# Editing a minibinder against an archaeal ASCH domain-containing protein

Our target is an ASCH domain-containing protein from Archaea.

Target sequence: MPWISTKSADKLVFGQVIKLEIGKVMRVESFKGDRWVEITKIREDLFKIVESGFKKTTYENVSEKDLKNLLKRIFDEEFPRSHQLRVSIHSS

Starting binder: SKKLRRLVRRVRREMSEKEIRDFLSEFMDDPEDIEEFFRVIELIENGEDEKVSAEYLQFAEIMLDFILDYVRKRRRRLQ

Computed backbone of the complex, before any changes:
Amino acid sequence: MPWISTKSADKLVFGQVIKLEIGKVMRVESFKGDRWVEITKIREDLFKIVESGFKKTTYENVSEKDLKNLLKRIFDEEFPRSHQLRVSIHSS
Amino acid sequence: SKKLRRLVRRVRREMSEKEIRDFLSEFMDDPEDIEEFFRVIELIENGEDEKVSAEYLQFAEIMLDFILDYVRKRRRRLQ
Repeated sequence: MPWISTKSADKLVFGQVIKLEIGKVMRVESFKGDRWVEITKIREDLFKIVESGFKKTTYENVSEKDLKNLLKRIFDEEFPRSHQLRVSIHSS
Repeated sequence: SKKLRRLVRRVRREMSEKEIRDFLSEFMDDPEDIEEFFRVIELIENGEDEKVSAEYLQFAEIMLDFILDYVRKRRRRLQ
């Protein structure tokens, strides 16, 4: 399973999430998989983010314009000491 | 897969091997991971997808598509 550098993960994830098919989920997880973030495309310009790690929070009704900065904050909070992250895409 | 092979060929037409390595180095810290990516895309080009895990094939598609987005944005700026 390939690992992505944490330093640029938000850029890659944002670029892929905005192009998701409706109902698809992008998952980003720590090396051990004990902390993770999932982003679901609900419809055009509408996303749901679930984080499970240091915080357990669900962000409903996230627009594309707010997505980039929110993902950066979430990744900084959940992966502060991670060097590598795993990314994948699943059906919801 | 045939779609995945087309993506690999498209990326190779648009970027040199050095350019691809430089782009991947932003997202992969370990040089061994970059070399594994090149081994995988070679297997894809040769129709040997069955030698690659389903998870890595999905990752390869994610990265190839991301690279092509970069190429498209770069071309628009030059026009």

Every structure here is a model, and every effect on binding is a computed estimate that no experiment has tested.

## 1. I62V

We begin with the starting binder as our baseline. I62V shortens a residue in its fourth helix that rests against target Q16 and I89.

The variant is inferior by the score and has no reliable placement on the target. Valine probably reaches too little of this patch.

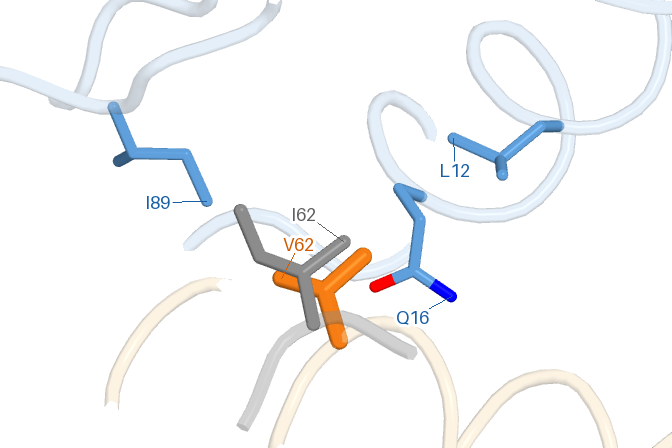
Binder edit I62V, with the old side chain gray, the new one orange, and target L12, Q16 and I89 blue. Each close-up shows one of several predicted models, with close polar atoms joined by dashes; the description keeps to bonds found in a majority of the models.

## 2. Y56A

On the same helix, Y56A removes a ring that lies against target P2.

The score is essentially unchanged, so we keep tyrosine. Alanine finds no lasting partner, and binder F27 loses target L12, while binder D33 gains a hydrogen bond to the backbone of target W3. These shifts may offset each other.

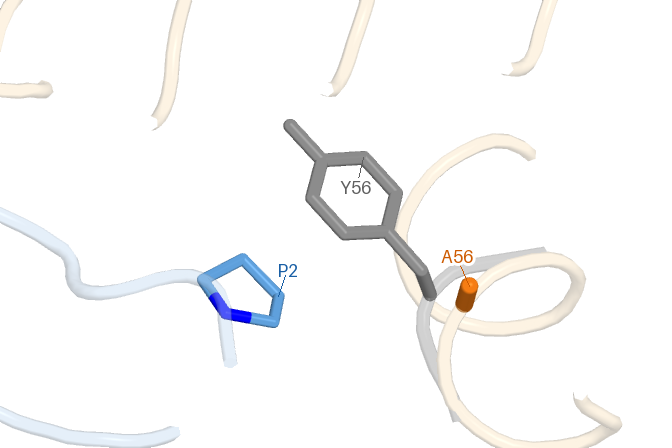
Binder edit Y56A beside target P2.

## 3. F27D

Now look at helix 2. Binder F27 sits against target S8 and L12, and its backbone hydrogen-bonds to that of target S5. We try F27D.

The modelled interaction gets weaker, and the binder's position becomes uncertain. A small, charged group is probably a poor partner for the target's leucine.

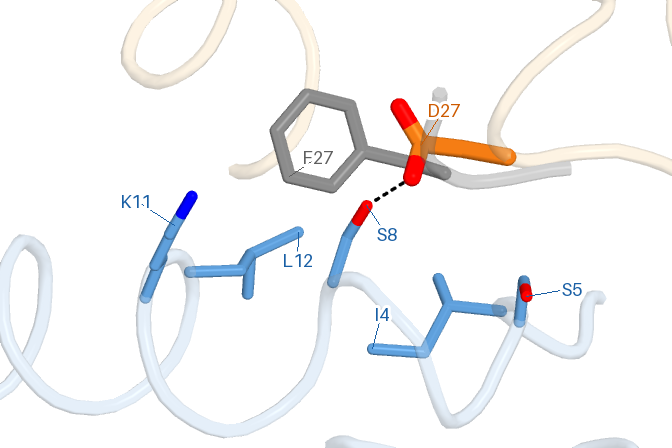
Binder edit F27D with target S5, S8 and L12.

## 4. D65Y

Back on helix 4, binder D65 forms a salt bridge with target K19. D65Y puts an aromatic ring there.

By the score, this is inferior, and no dependable complex emerges. A bulky ring may fit badly at this polar spot.

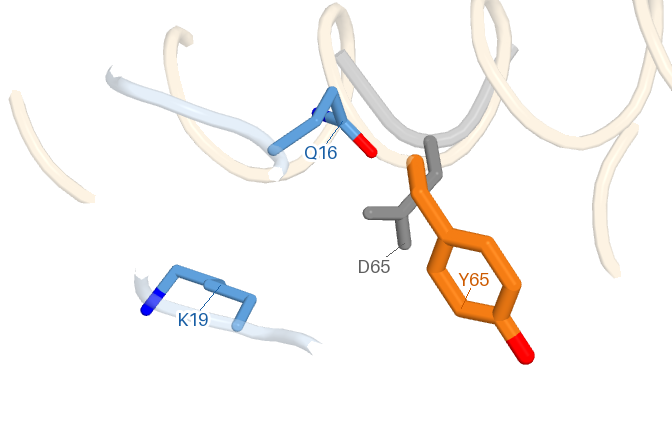
Binder edit D65Y near target Q16 and K19.

## 5. D65L

What about leucine? D65L trades the same salt bridge to target K19 for a branched hydrocarbon.

Again the modelled interaction weakens, with no clear arrangement to inspect. Leucine's side chain cannot hydrogen-bond, so it presumably offers little to the target's lysine and glutamine.

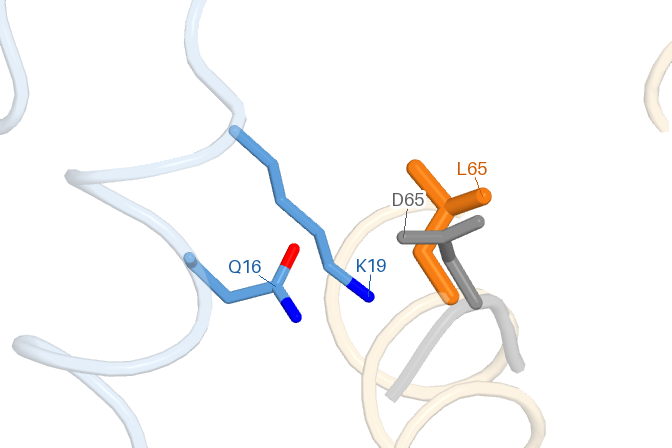
Binder edit D65L near target Q16 and K19.

## 6. F59N

Binder F59, also on helix 4, lies against P2 and I4 in the target's N-terminal loop. F59N makes it small and polar.

This variant scores as inferior, and its docking is unresolved. Those nonpolar target residues likely favor a broad hydrophobic surface.

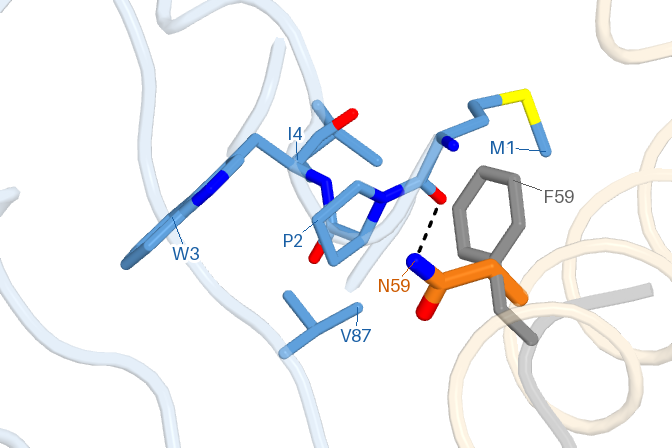
Binder edit F59N with target M1, P2, W3 and I4.

## 7. F59H and D65P

Here we have two edits. F59H puts a polar ring where phenylalanine meets target P2 and I4, and D65P replaces an acid paired with target K19.

The modelled interaction is weaker, and we have no trustworthy contacts. Histidine may pack less well, or proline may distort helix 4; we cannot separate the two.

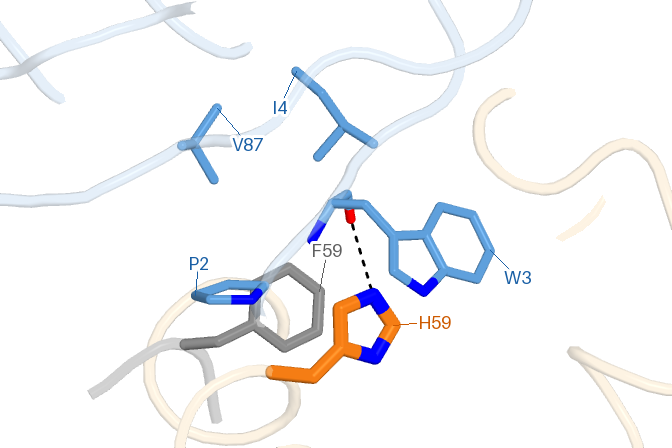
Binder edit F59H with target P2, W3, I4 and V87.

## 8. E55M and F59Y

E55M changes a helix 4 residue touching target M1, while F59Y adds a hydroxyl to the ring against target P2 and I4.

The pair is inferior by the score, with no convincing placement. Burying the hydroxyl could be costly, but so could losing the glutamate.

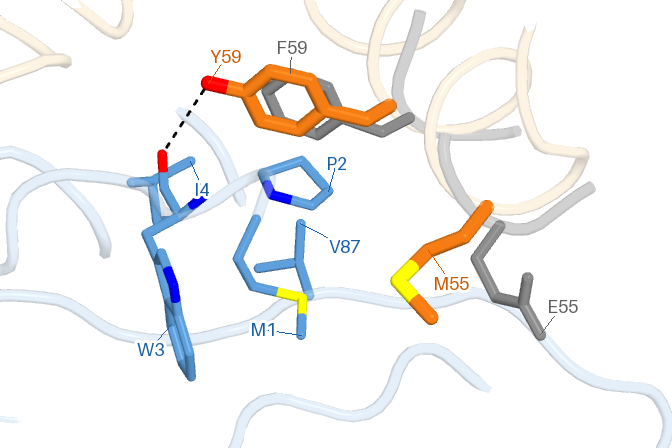
Binder edits E55M and F59Y with target M1, P2 and I4.

## 9. F27Y and D65S

F27Y adds a hydroxyl to the ring against target S8 and L12. Alongside it, D65S swaps the acid facing target K19 for a small polar residue.

The score stays about level, and the starting design remains the baseline. Binder Y27 preserves the packing and the backbone bond to target S5, while binder S65 only grazes target Q16 and K19. Both edits may be tolerated, or their effects may cancel.

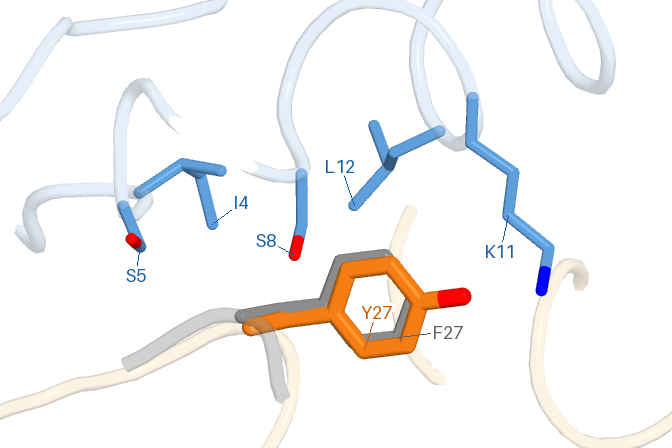
Binder edit F27Y with target S5, S8 and L12.

## 10. F27Y and I62L

We take F27Y again, beside target S8 and L12, now with I62L, which reshapes the side chain touching target Q16 and I89.

The modelled interaction gets stronger, and both edits enter the baseline. Binder Y27 keeps the old contacts, and binder L62 adds target L12 to its partners. Leucine's shape may fill this patch better, although neither edit is tested alone.

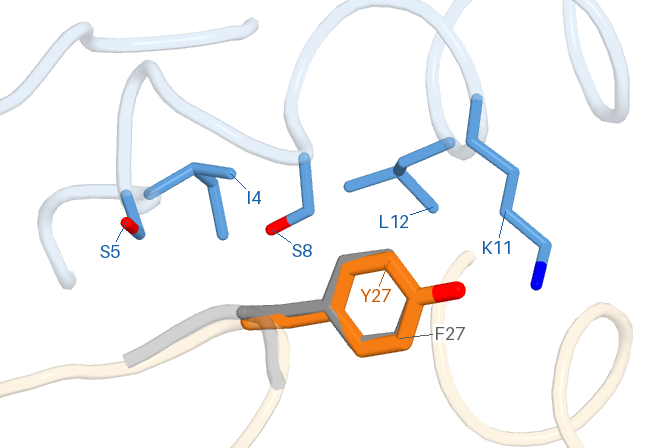
Binder edit F27Y among target I4, S5, S8, K11 and L12.

## 11. D69F

Farther along helix 4, binder D69 also makes a salt bridge with target K19. D69F substitutes a hydrophobic ring.

Against our new baseline, the variant is inferior by the score, and its binding geometry is uncertain. Losing the charge pair is a plausible cause.

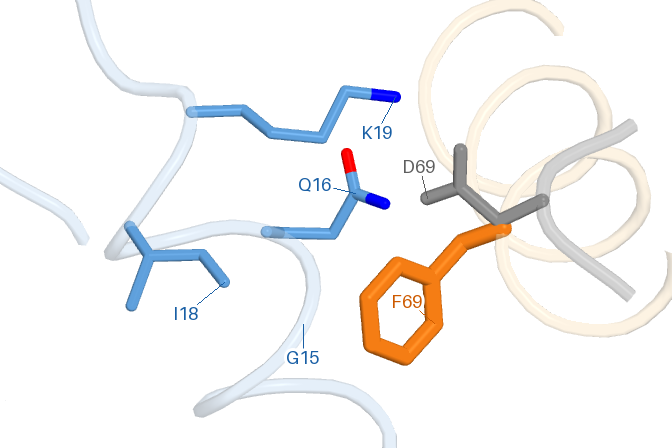
Binder edit D69F with target G15, Q16, I18 and K19.

## 12. E26I and M28E

E26I alters a helix 2 residue whose backbone hydrogen-bonds to target S8. M28E adds charge at a loop position that just brushes target W3.

The modelled interaction gets much weaker, leaving no credible complex. Isoleucine might disturb the local backbone, or the new glutamate might sit poorly where methionine was. Either edit could be responsible.

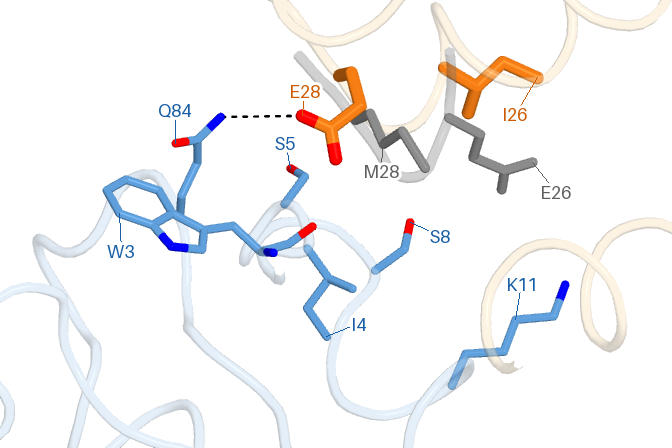
Binder edits E26I and M28E with target W3, S5, S8 and K11.

## 13. D33Y

In helix 3, binder D33 touches target P2. D33Y enlarges it and removes its charge.

The result is inferior by the score. Tyrosine lies against target W3 instead, and binder L62 loses target I89. Perhaps accommodating the ring shifts the binder away from useful packing elsewhere.

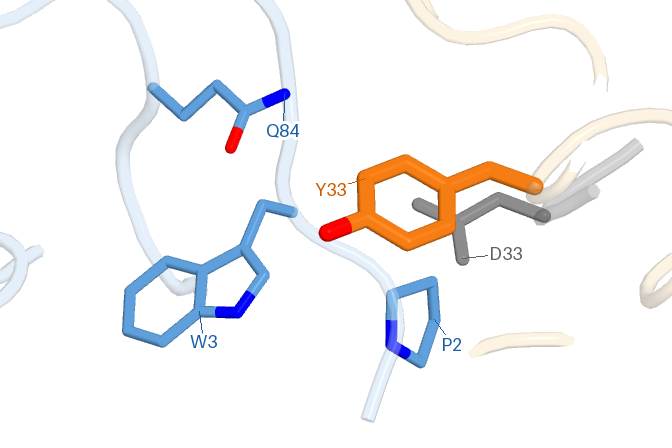
Binder edit D33Y with target P2, W3 and Q84.

## 14. D29P and F38M

D29P replaces a loop residue that hydrogen-bonds to target S5. F38M changes a helix 3 residue with no consistent target contact.

This variant is superior by the score, so we carry both edits forward. Binder P29 nestles against target S5 and Q84, while binder M38 still has no steady partner. Binder D33 gains a hydrogen bond to the backbone of target W3, and binder Y56 reaches target M1, but binder Q58 loses its bond to the backbone of target I89. Proline may steady the loop, and methionine may adjust the binder's own packing; the credit belongs to the pair.

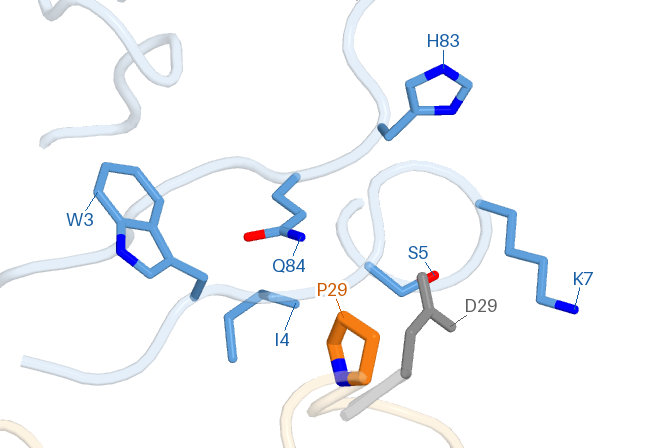
Binder edit D29P with target S5, K7 and Q84.

## 15. D65S

In this baseline, binder D65 hydrogen-bonds to target Q16 and forms a salt bridge with target K19. We try D65S alone.

The modelled interaction is about as strong as before, and aspartate stays. Serine hydrogen-bonds to both target residues. Recalling tyrosine and leucine here, we can infer that a small polar group matters more than the charge itself.

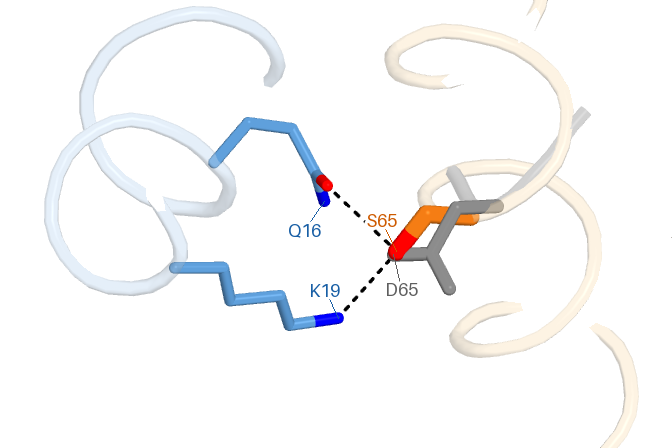
Binder edit D65S near target Q16 and K19.

## 16. F66H

Binder F66, on helix 4, lies across target K11, L12 and Q16. F66H gives it a smaller, more polar ring.

The modelled interaction strengthens, and histidine joins the baseline. It keeps target L12 and Q16 but gives up target K11. Meanwhile, binder E26 gains a backbone hydrogen bond to target S5, and binder Y27 reaches target I4. The smaller ring may let helix 2 settle closer.

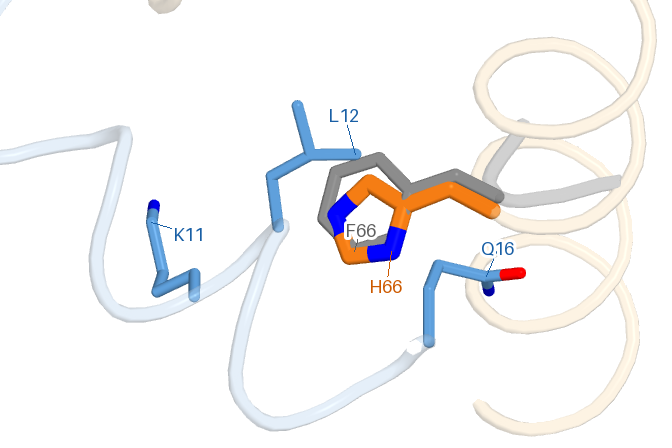
Binder edit F66H with target K11, L12 and Q16.

## 17. Y27L

Binder Y27 now touches target I4, S8 and L12, with its backbone bonded to target S5. Y27L keeps it hydrophobic but removes the ring.

By the score, leucine is inferior. It retains the backbone bond and target S8 but misses target I4 and L12. Binder E26 also loses its salt bridge to target K11, and binder Y56 loses target M1. The ring's reach seems to matter.

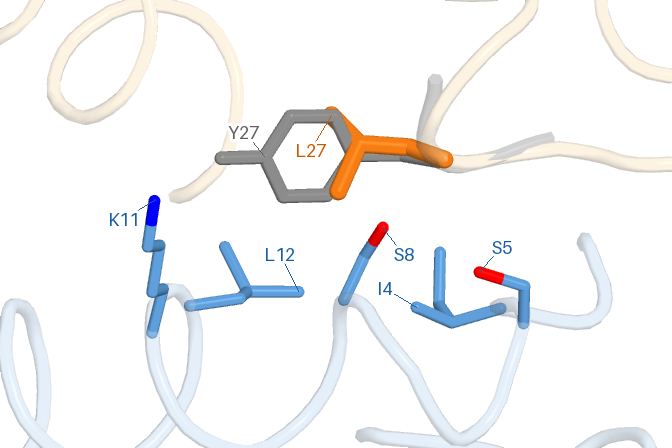
Binder edit Y27L with target I4, S5, S8 and L12.

## 18. M63Y

On helix 4, binder M63 leans against target L12. M63Y exchanges its flexible chain for a rigid ring.

The variant is far inferior by the score and cannot be placed with confidence. Tyrosine probably crowds a space that methionine can adapt to.

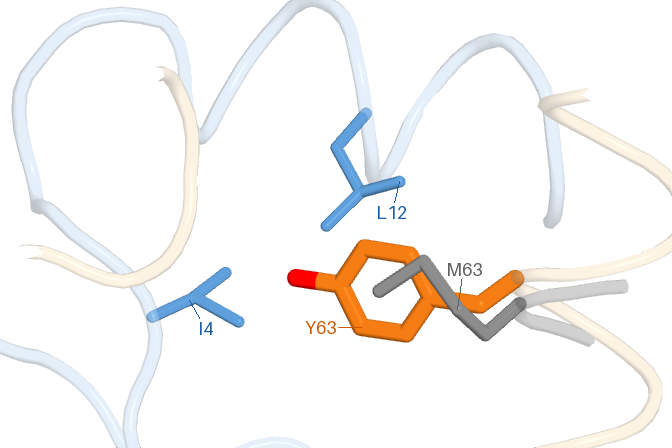
Binder edit M63Y with target I4 and L12.

## 19. Y27W and P29L

Y27W enlarges the ring against target I4, S8 and L12, while P29L replaces the loop proline touching target S5 and Q84.

The modelled interaction becomes far weaker, with no reliable contacts to explain why. Tryptophan may be too large, leucine may loosen the loop, or both.

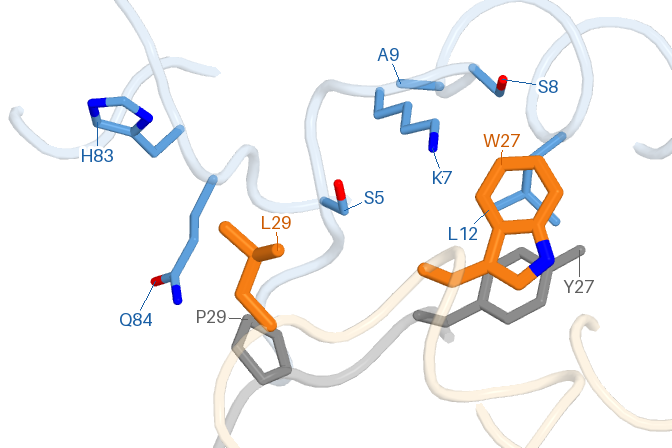
Binder edits Y27W and P29L with target S5, S8, L12 and Q84.

## The resulting design

The best design is variant 16, carrying F27Y, D29P, F38M, I62L and F66H. It is far superior to the start by the score, and its interface is predicted with confidence.

Final binder: SKKLRRLVRRVRREMSEKEIRDFLSEYMPDPEDIEEFMRVIELIENGEDEKVSAEYLQFAELMLDHILDYVRKRRRRLQ

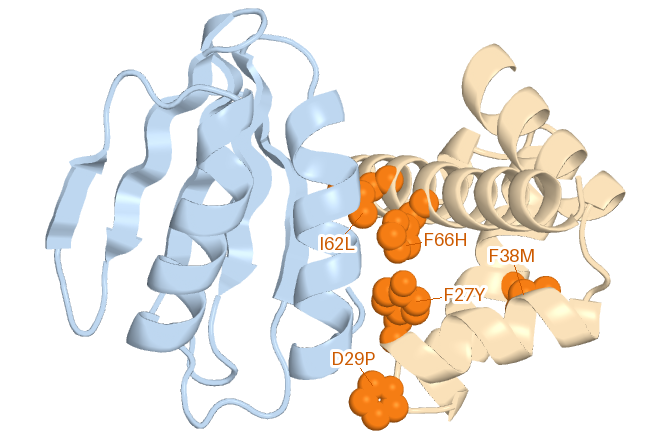
The whole final complex, with the target pale blue, the binder pale orange, and side chains that differ from the start as orange spheres.

## What this target wants

So what do the predictions favor? First, closely fitted packing over the target's N-terminal loop and L12. On the binder, that means phenylalanine or tyrosine at 27, phenylalanine at 59, leucine at 62 and methionine at 63, with histidine preferred over phenylalanine at 66.

Second, they favor polar partners around that packing. Target Q16 and K19 suit aspartate or serine at binder position 65 and aspartate at 69. Binder E26 pairs with target K11, binder D33 bonds to the backbone of target W3, and the backbone of binder helix 2 bonds to target S5 and S8. Proline at binder position 29 is favored together with methionine at 38, just as the evidence for leucine at 62 comes with tyrosine at 27. The ring at 56 appears dispensable.

The predictions argue against shortening binder residue 62, removing the rings at 27 or 59, placing aromatic bulk at 33, 63 or 69, and putting large hydrophobic side chains at 65.